# A minibinder against the thiosulfate oxidation carrier complex protein SoxZ

Target sequence: MSKRTRRIVMPATAQAGETIKIRTAIQHPMITGHTDAGPNVAPRKIIHTFAVAYLDAEVLRIDVAPGIAANPFFAFNLRARSSGDVVFTWIDDTGEVIVETRQLTVT

Starting binder: MRVRIIMTAADGEERTVVREIPDEDEEINRVLREGLRLAAEYFVEIPELDLSFEAVPLPGLSATITVTLLTADGPLVVRYELTPN

Computed backbone of the complex, before any changes:
Amino acid sequence: MSKRTRRIVMPATAQAGETIKIRTAIQHPMITGHTDAGPNVAPRKIIHTFAVAYLDAEVLRIDVAPGIAANPFFAFNLRARSSGDVVFTWIDDTGEVIVETRQLTVT
Amino acid sequence: MRVRIIMTAADGEERTVVREIPDEDEEINRVLREGLRLAAEYFVEIPELDLSFEAVPLPGLSATITVTLLTADGPLVVRYELTPN
């Protein structure tokens, strides 16, 4: 189980058709593993996938290669349609999968 | 740095744009946001998209970032190929 600090900022409620802003961050070192650091370089460990599902459909997926800074931050808009879960998934090179769920109530 | 932006609509229609930028974090993040805006303008009515990363590129390395968005017309894929000059 991951103990990484993650932060999700989004409204808990919205009116139908309203566009809401969601901001996410996760503490992760994003270690590139690049050999120029010499013989004691740590193995590569990056978040390579971030995904967001809303109402059981994946609405956003970001796949990345190395070179992304520590503590990645993703902000995006979501159009509220009906009440349901927003599910956030981060996956890193070690196979660690971090899932966070937030309920959105649409009126 | 050269960034090739390949934008593919749900029906398979594809467009490619190339940008030459300084190899700097703020410029890379600007191009990532620009790519999503361009894809939306080409293939869908303009949604408000605000997507940002912090990037620390390593000199001499190529990288790929692929963003997949579900839009009203289906999945929209924006792939960035970052190549050092």
């Amino acid at each position: 189980m991951s103990k990484r600090t993650r932060r999700i900022v989004m409204p808990a409620t919205a009116q139908a058709g309203e566009t809401i802003k969601i901001r996410t961050a996760i503490q992760h070192p994003m270690i590139t593993g690049h050999t120029d650091a010499g013989p004691n370089v740590a193995p590569r460990k990056i978040i390579h996938t971030f995904a967001v599902a809303y109402l059981d459909a994946e609405v956003l997926r970001i796949d990345v290669a190395p070179g992304i800074a520590a503590n990645p931050f993703f902000a995006f808009n979501l159009r509220a349609r009906s009440s349901g879960d927003v599910v956030f998934t981060w996956i890193d090179d070690t196979g660690e999968v971090i899932v966070e769920t937030r309920q959105l109530t649409v009126t | 740095m050269r960034v090739r932006i390949i934008m593919t609509a749900a029906d398979g229609e594809e467009r490619t744009v190339v940008r030459e930028i300084p190899d700097e974090d703020e410029e890379i993040n600007r191009v990532l946001r620009e790519g999503l805006r361009l894809a939306a303008e080409y293939f869908v009515e303009i949604p408000e998209l605000d997507l940002s990363f912090e990037a620390v590129p390593l000199p001499g390395l190529s990288a790929t970032i692929t963003v997949t968005l579900l839009t009203a017309d289906g999945p929209l894929v924006v792939r960035y190929e970052l190549t050092p000059n």

All structures here were computed rather than measured, so every effect on binding is a prediction.

## The binder's third strand

Step 1 combined Ser52Gly and Phe53Asn, and predicted binding was weaker than that of the starting design, which remained the incumbent. In the binder's third strand, Phe53 had packed against target Ile62 and Phe74, whereas the small, polar asparagine only grazed Phe74. Position 52 made glancing contact either way, and binder Asp50 lost its salt bridge to target Lys21. Lost hydrophobic packing is a plausible cause, although glycine may also have loosened the strand.

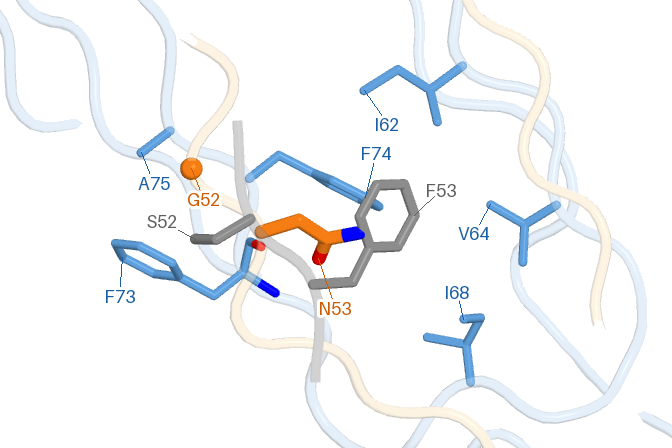
Phe53Asn and Ser52Gly near target Ile62, Phe74 and Ala75, with old side chains gray, new ones orange and target residues blue. Dashes in these pictures mark polar contacts in a single prediction; the description keeps to bonds found in a majority of the models.

With Leu51Asp and Phe53Tyr in step 2, modelled binding went down, and the pair was dropped. Both original side chains had rested on target Ile62. Asp51 found no steady partner and Tyr53 merely brushed target Ala75, although binder Leu61 gained contact with target Gly67. The hydrophobic surface probably suited a charge or a hydroxyl poorly, but the two effects could not be separated.

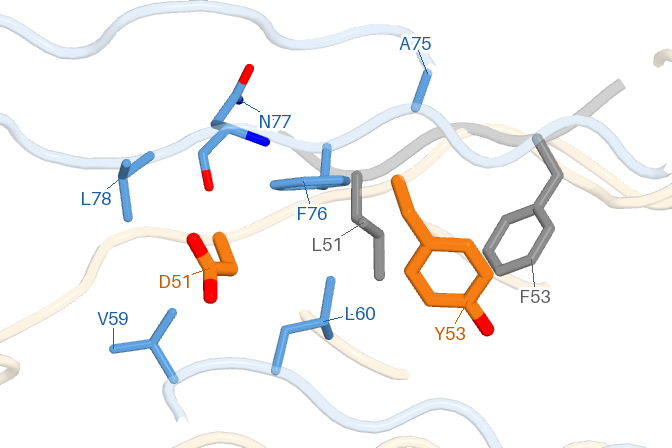
Leu51Asp and Phe53Tyr near target Leu60, Ala75 and Phe76, with the old binder laid onto the new pose.

## The connecting loop and its flanking strands

Once Pro59Lys was made in step 3, the binder was predicted to grip more tightly, and this became the incumbent. Neither residue at this loop position touched the target steadily. Nearby, binder Leu58 moved from target Thr32 onto Gly67 and Ala69, while binder Asp50 lost the Lys21 salt bridge and gained a backbone hydrogen bond to target Asn77. Removing the proline ring may have let the loop settle differently.

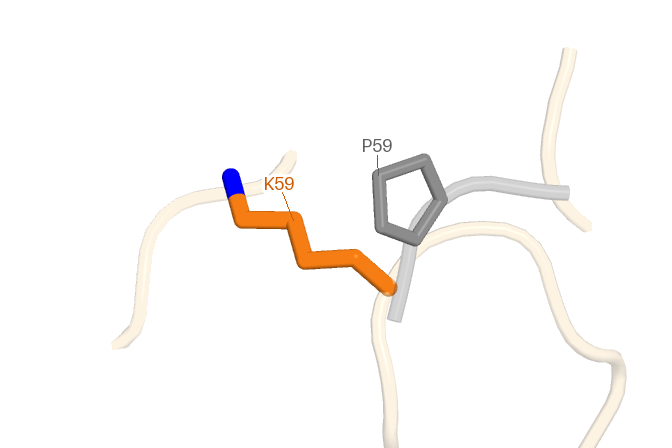
Pro59Lys, with the old binder laid onto the new pose and no target residue close enough to draw.

Step 4, Leu69Lys, gave a computed affinity similar to the incumbent's and was not kept. In this pose the fourth-strand leucine only skimmed target Val59 and Leu60, and lysine still skimmed Val59. There was apparently little packing to lose.

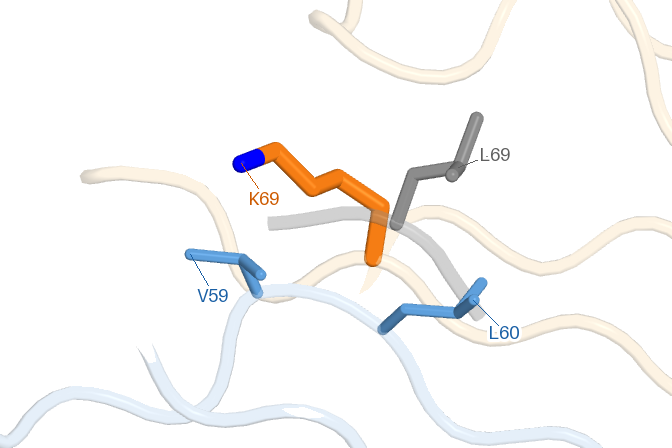
Leu69Lys beside target Val59 and Leu60.

The Leu70Val variant of step 5 was expected to bind just as tightly, so the incumbent stood. Valine preserved this strand position's backbone hydrogen bond with target Val59 and added packing on Glu58 and Val59, without evident benefit.

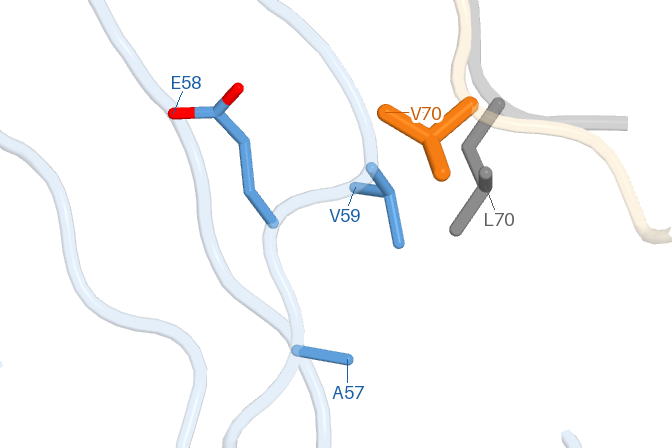
Leu70Val beside target Ala57, Glu58 and Val59.

Carrying Leu58Thr, the modelled complex of step 6 appeared as stable as the incumbent, which stayed. Threonine kept the loop's backbone hydrogen bond with target Gly67 but gave up leucine's packing on Gly67 and Ala69. Binder Val56 also came off Ala69. These side-chain contacts seemed dispensable.

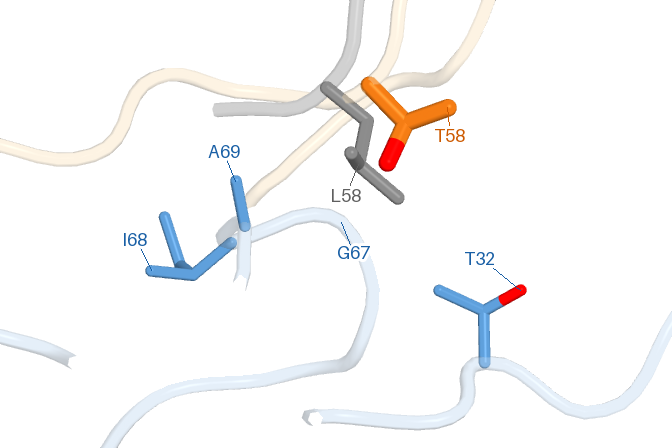
Leu58Thr beside target Thr32, Gly67 and Ala69.

Step 7 tested Asp50Thr, whose predicted binding was on par with the incumbent's, and it was set aside. Aspartate had made a backbone hydrogen bond to target Asn77, which threonine only brushed, and binder Val56 again left target Ala69. The acidic group evidently was not needed in this pose.

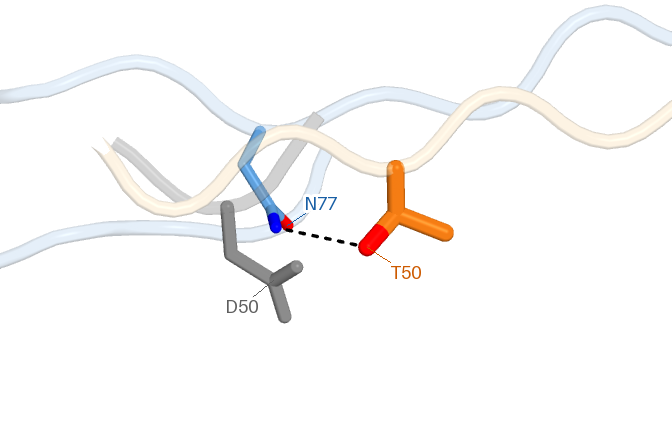
Asp50Thr beside target Asn77, with the old binder laid onto the new pose.

With Thr68Glu in step 8, computed binding fell, and the mutation was rejected. The backbone hydrogen bond with target Arg61 survived, but glutamate formed no salt bridge with that arginine. Binder Phe53 came off target Ile62, while binder Leu69 gained packing on target Leu60. Threonine's branched side chain favors a strand conformation, so it may have supported the pairing better.

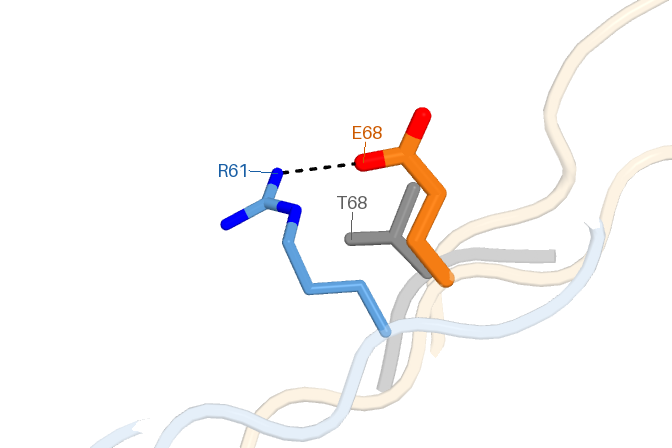
Thr68Glu beside target Arg61.

After Leu58Tyr in step 9, the binder was predicted to hold about as tightly as the incumbent, which was retained. Tyrosine kept leucine's contacts, added packing on target Thr32 and Ile68, and hydrogen-bonded to the backbone of target Pro29, Met30 and Ala70. Binder Leu61 also reached Thr32. As with threonine, a considerable change in contacts here left the outcome unmoved.

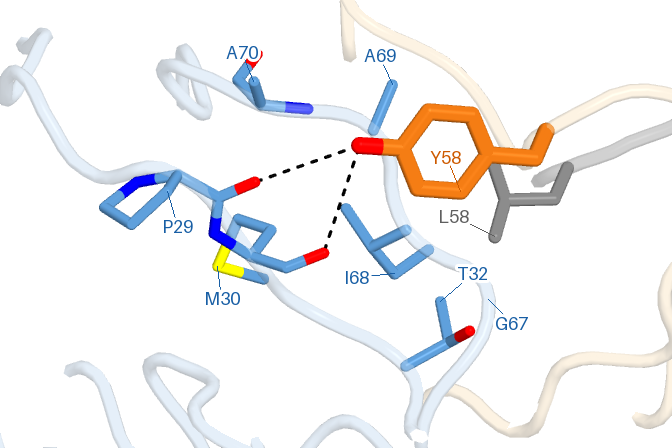
Leu58Tyr among target Pro29, Met30, Thr32, Ile68 and Ala70.

## The third strand and the neighboring loops

Step 10 paired Glu48Asp with Glu54Leu, and the predicted affinity was higher, making this the incumbent. In the loop before the third strand, the shorter Asp48 kept the salt bridge to target Arg79. Leu54 touched target Phe73 less than glutamate had. The clearer change was in the main chain, where binder Asp50 and Ser52 now paired backbone to backbone with target Asn77 and Ala75, although binder Phe53 left target Ile62. Better strand pairing may explain the gain, but neither mutation was tested alone.

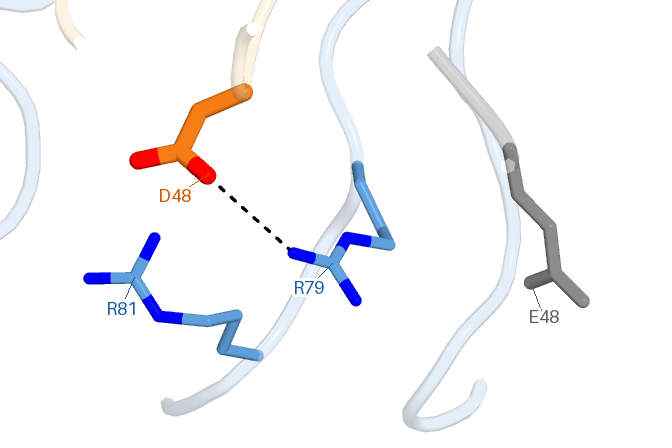
Glu48Asp near target Arg79 and Arg81, with the old binder laid onto the new pose.

One would expect the Ser62Ala variant of step 11 to bind as tightly as the incumbent, and it was not adopted. The loop serine had only grazed target Pro66 and Gly67, and alanine made no steady contact. The salt bridge from binder Asp48 to target Arg79 also disappeared, at no apparent cost.

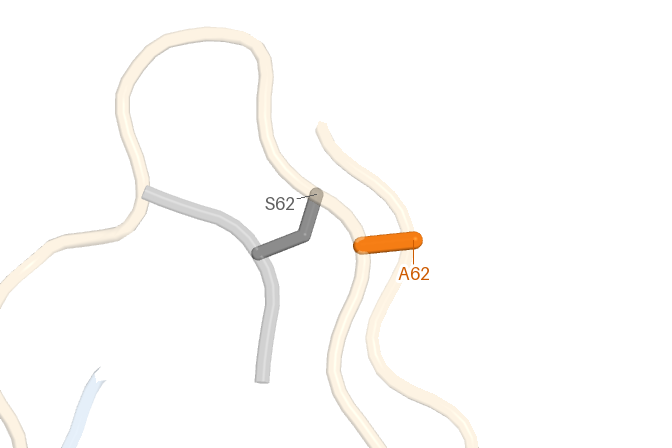
Ser62Ala, with no target residue close enough to draw.

Carrying Asp48Tyr and Leu61Tyr, the modelled complex of step 12 appeared less stable, and both were discarded. Tyr48 lost the salt bridge and had no steady contact. In the connecting loop, Leu61 had packed on target Thr32 and His34, whereas tyrosine only brushed Thr32. Binder Val67 gained packing on target Ile62, but binder Ser52 lost its pairing with target Ala75. Given step 11, the salt bridge alone seemed an unlikely explanation.

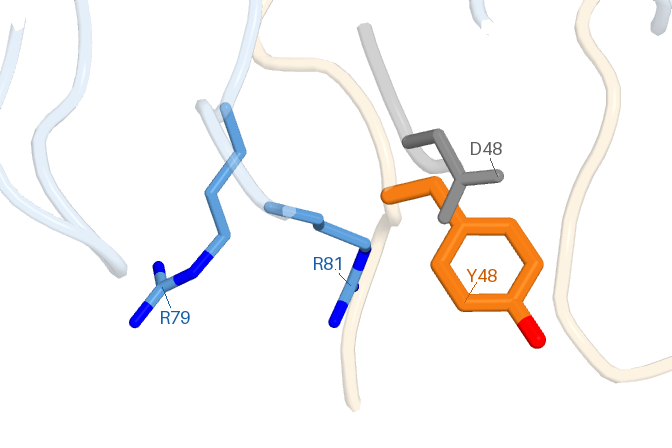
Asp48Tyr near target Arg79 and Arg81.

Step 13 introduced Phe53Ile and Ala63Arg, and predicted binding was weaker, leaving the incumbent in place. Position 53 made only light contacts with either side chain, and Arg63, in the fourth strand, packed on target Gly67 as alanine had. The losses lay elsewhere: binder Asp50 no longer paired with target Asn77, and binder Ile65 and Leu70 came off target Ile68 and Val59. Either mutation could have disturbed the fit.

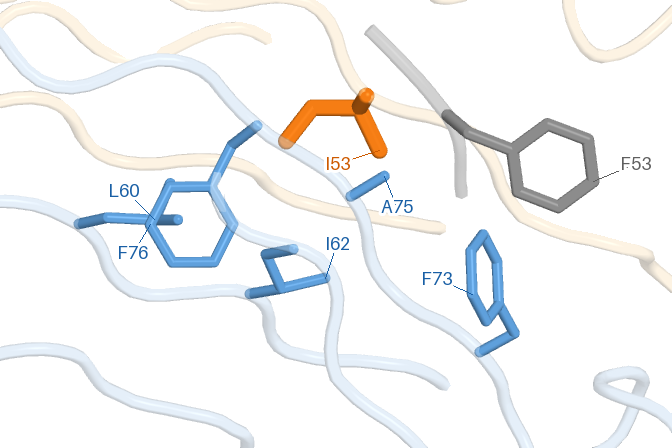
Phe53Ile near target Ile62, Ala75 and Phe76.

## The strands converging on target Val59

With Ile65Thr and Leu70Ile in step 14, computed binding dropped sharply, and the pair was rejected. Ile65 had packed on target Val64 and Ile68, while the more polar threonine made only glancing contacts. Ile70 lost both the packing and the backbone hydrogen bond with target Val59. Binder Val67 gained contact with target Ile62, but binder Asp48, Asp50 and Val56 lost their bonds to target Arg79, Asn77 and Ala69. Since valine had been tolerated at 70, I suspect the lost hydrophobic anchor at 65, though no variant isolated it.

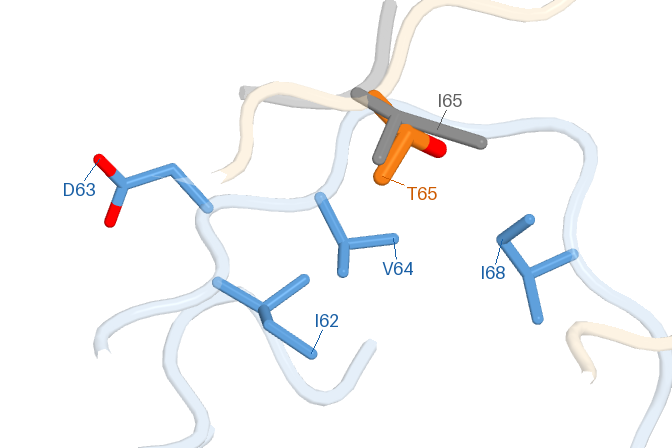
Ile65Thr among target Ile62, Asp63, Val64 and Ile68.

Once Leu70Ala was made in step 15, the predicted grip was about the same, and the incumbent stayed. Even alanine kept the packing and backbone hydrogen bond with target Val59, suggesting that bulk mattered little while the pairing held. Binder Asp48 exchanged its salt bridge with target Arg79 for a backbone hydrogen bond.

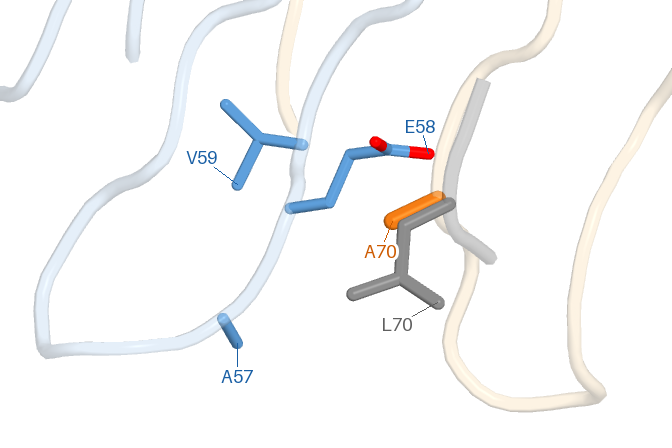
Leu70Ala beside target Ala57, Glu58 and Val59.

Step 16, Leu49Ala, gave a higher predicted affinity and was kept. At the start of the third strand, leucine had packed on target Leu60, Phe76 and Leu78, whereas alanine sat against Val59. Binder Asp48 gained packing on Val59 and backbone pairing with target Arg79, and binder Leu70 reached target Glu58. Binder Leu58 and Ala63 lost contacts with target Gly67, as did binder Ile65 with target Ile68. The smaller side chain may have let this end of the strand lie closer.

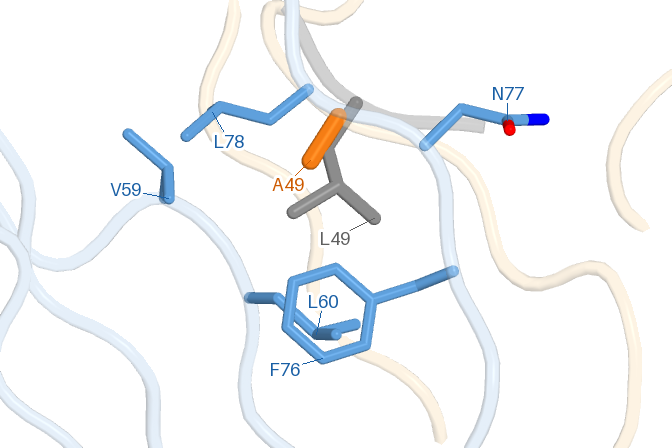
Leu49Ala among target Val59, Leu60, Phe76 and Leu78.

## The assembled interface

The best design carried Glu48Asp, Leu49Ala, Glu54Leu and Pro59Lys. It was predicted to bind far better than the starting design, with a confidently modelled interface.

Final binder: MRVRIIMTAADGEERTVVREIPDEDEEINRVLREGLRLAAEYFVEIPDADLSFLAVPLKGLSATITVTLLTADGPLVVRYELTPN

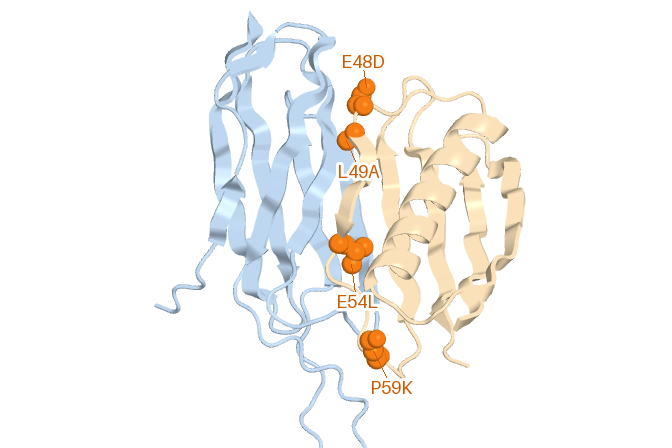
The whole final complex, with the target pale blue, the binder pale orange and side chains that differ from the start as orange spheres.

## What SoxZ wants from a binder

The predictions favor backbone pairing along two target strands. Binder residues 48 to 55 follow target Arg79 through Phe73, while binder Thr64, Thr66, Thr68 and Leu70 pair with target Ala65, Asp63, Arg61 and Val59.

Side chains appear to do best when they support that pairing: a small residue at binder position 49, threonine rather than glutamate at 68, and lysine rather than proline at 59. Aspartate at 48, facing target Arg79, and leucine at 54, against target Phe74, were favored as a pair. Hydrophobic Leu51, Phe53, Leu61 and Ile65 are worth keeping, although that evidence comes only from double mutations.

Binder positions 50, 58, 62, 69 and 70 tolerated the single substitutions tried, and extra contacts at 58 brought no predicted gain. The models argue against polar replacements facing target Ile62 and Val64, and against changes that pull either binder strand away from its partner.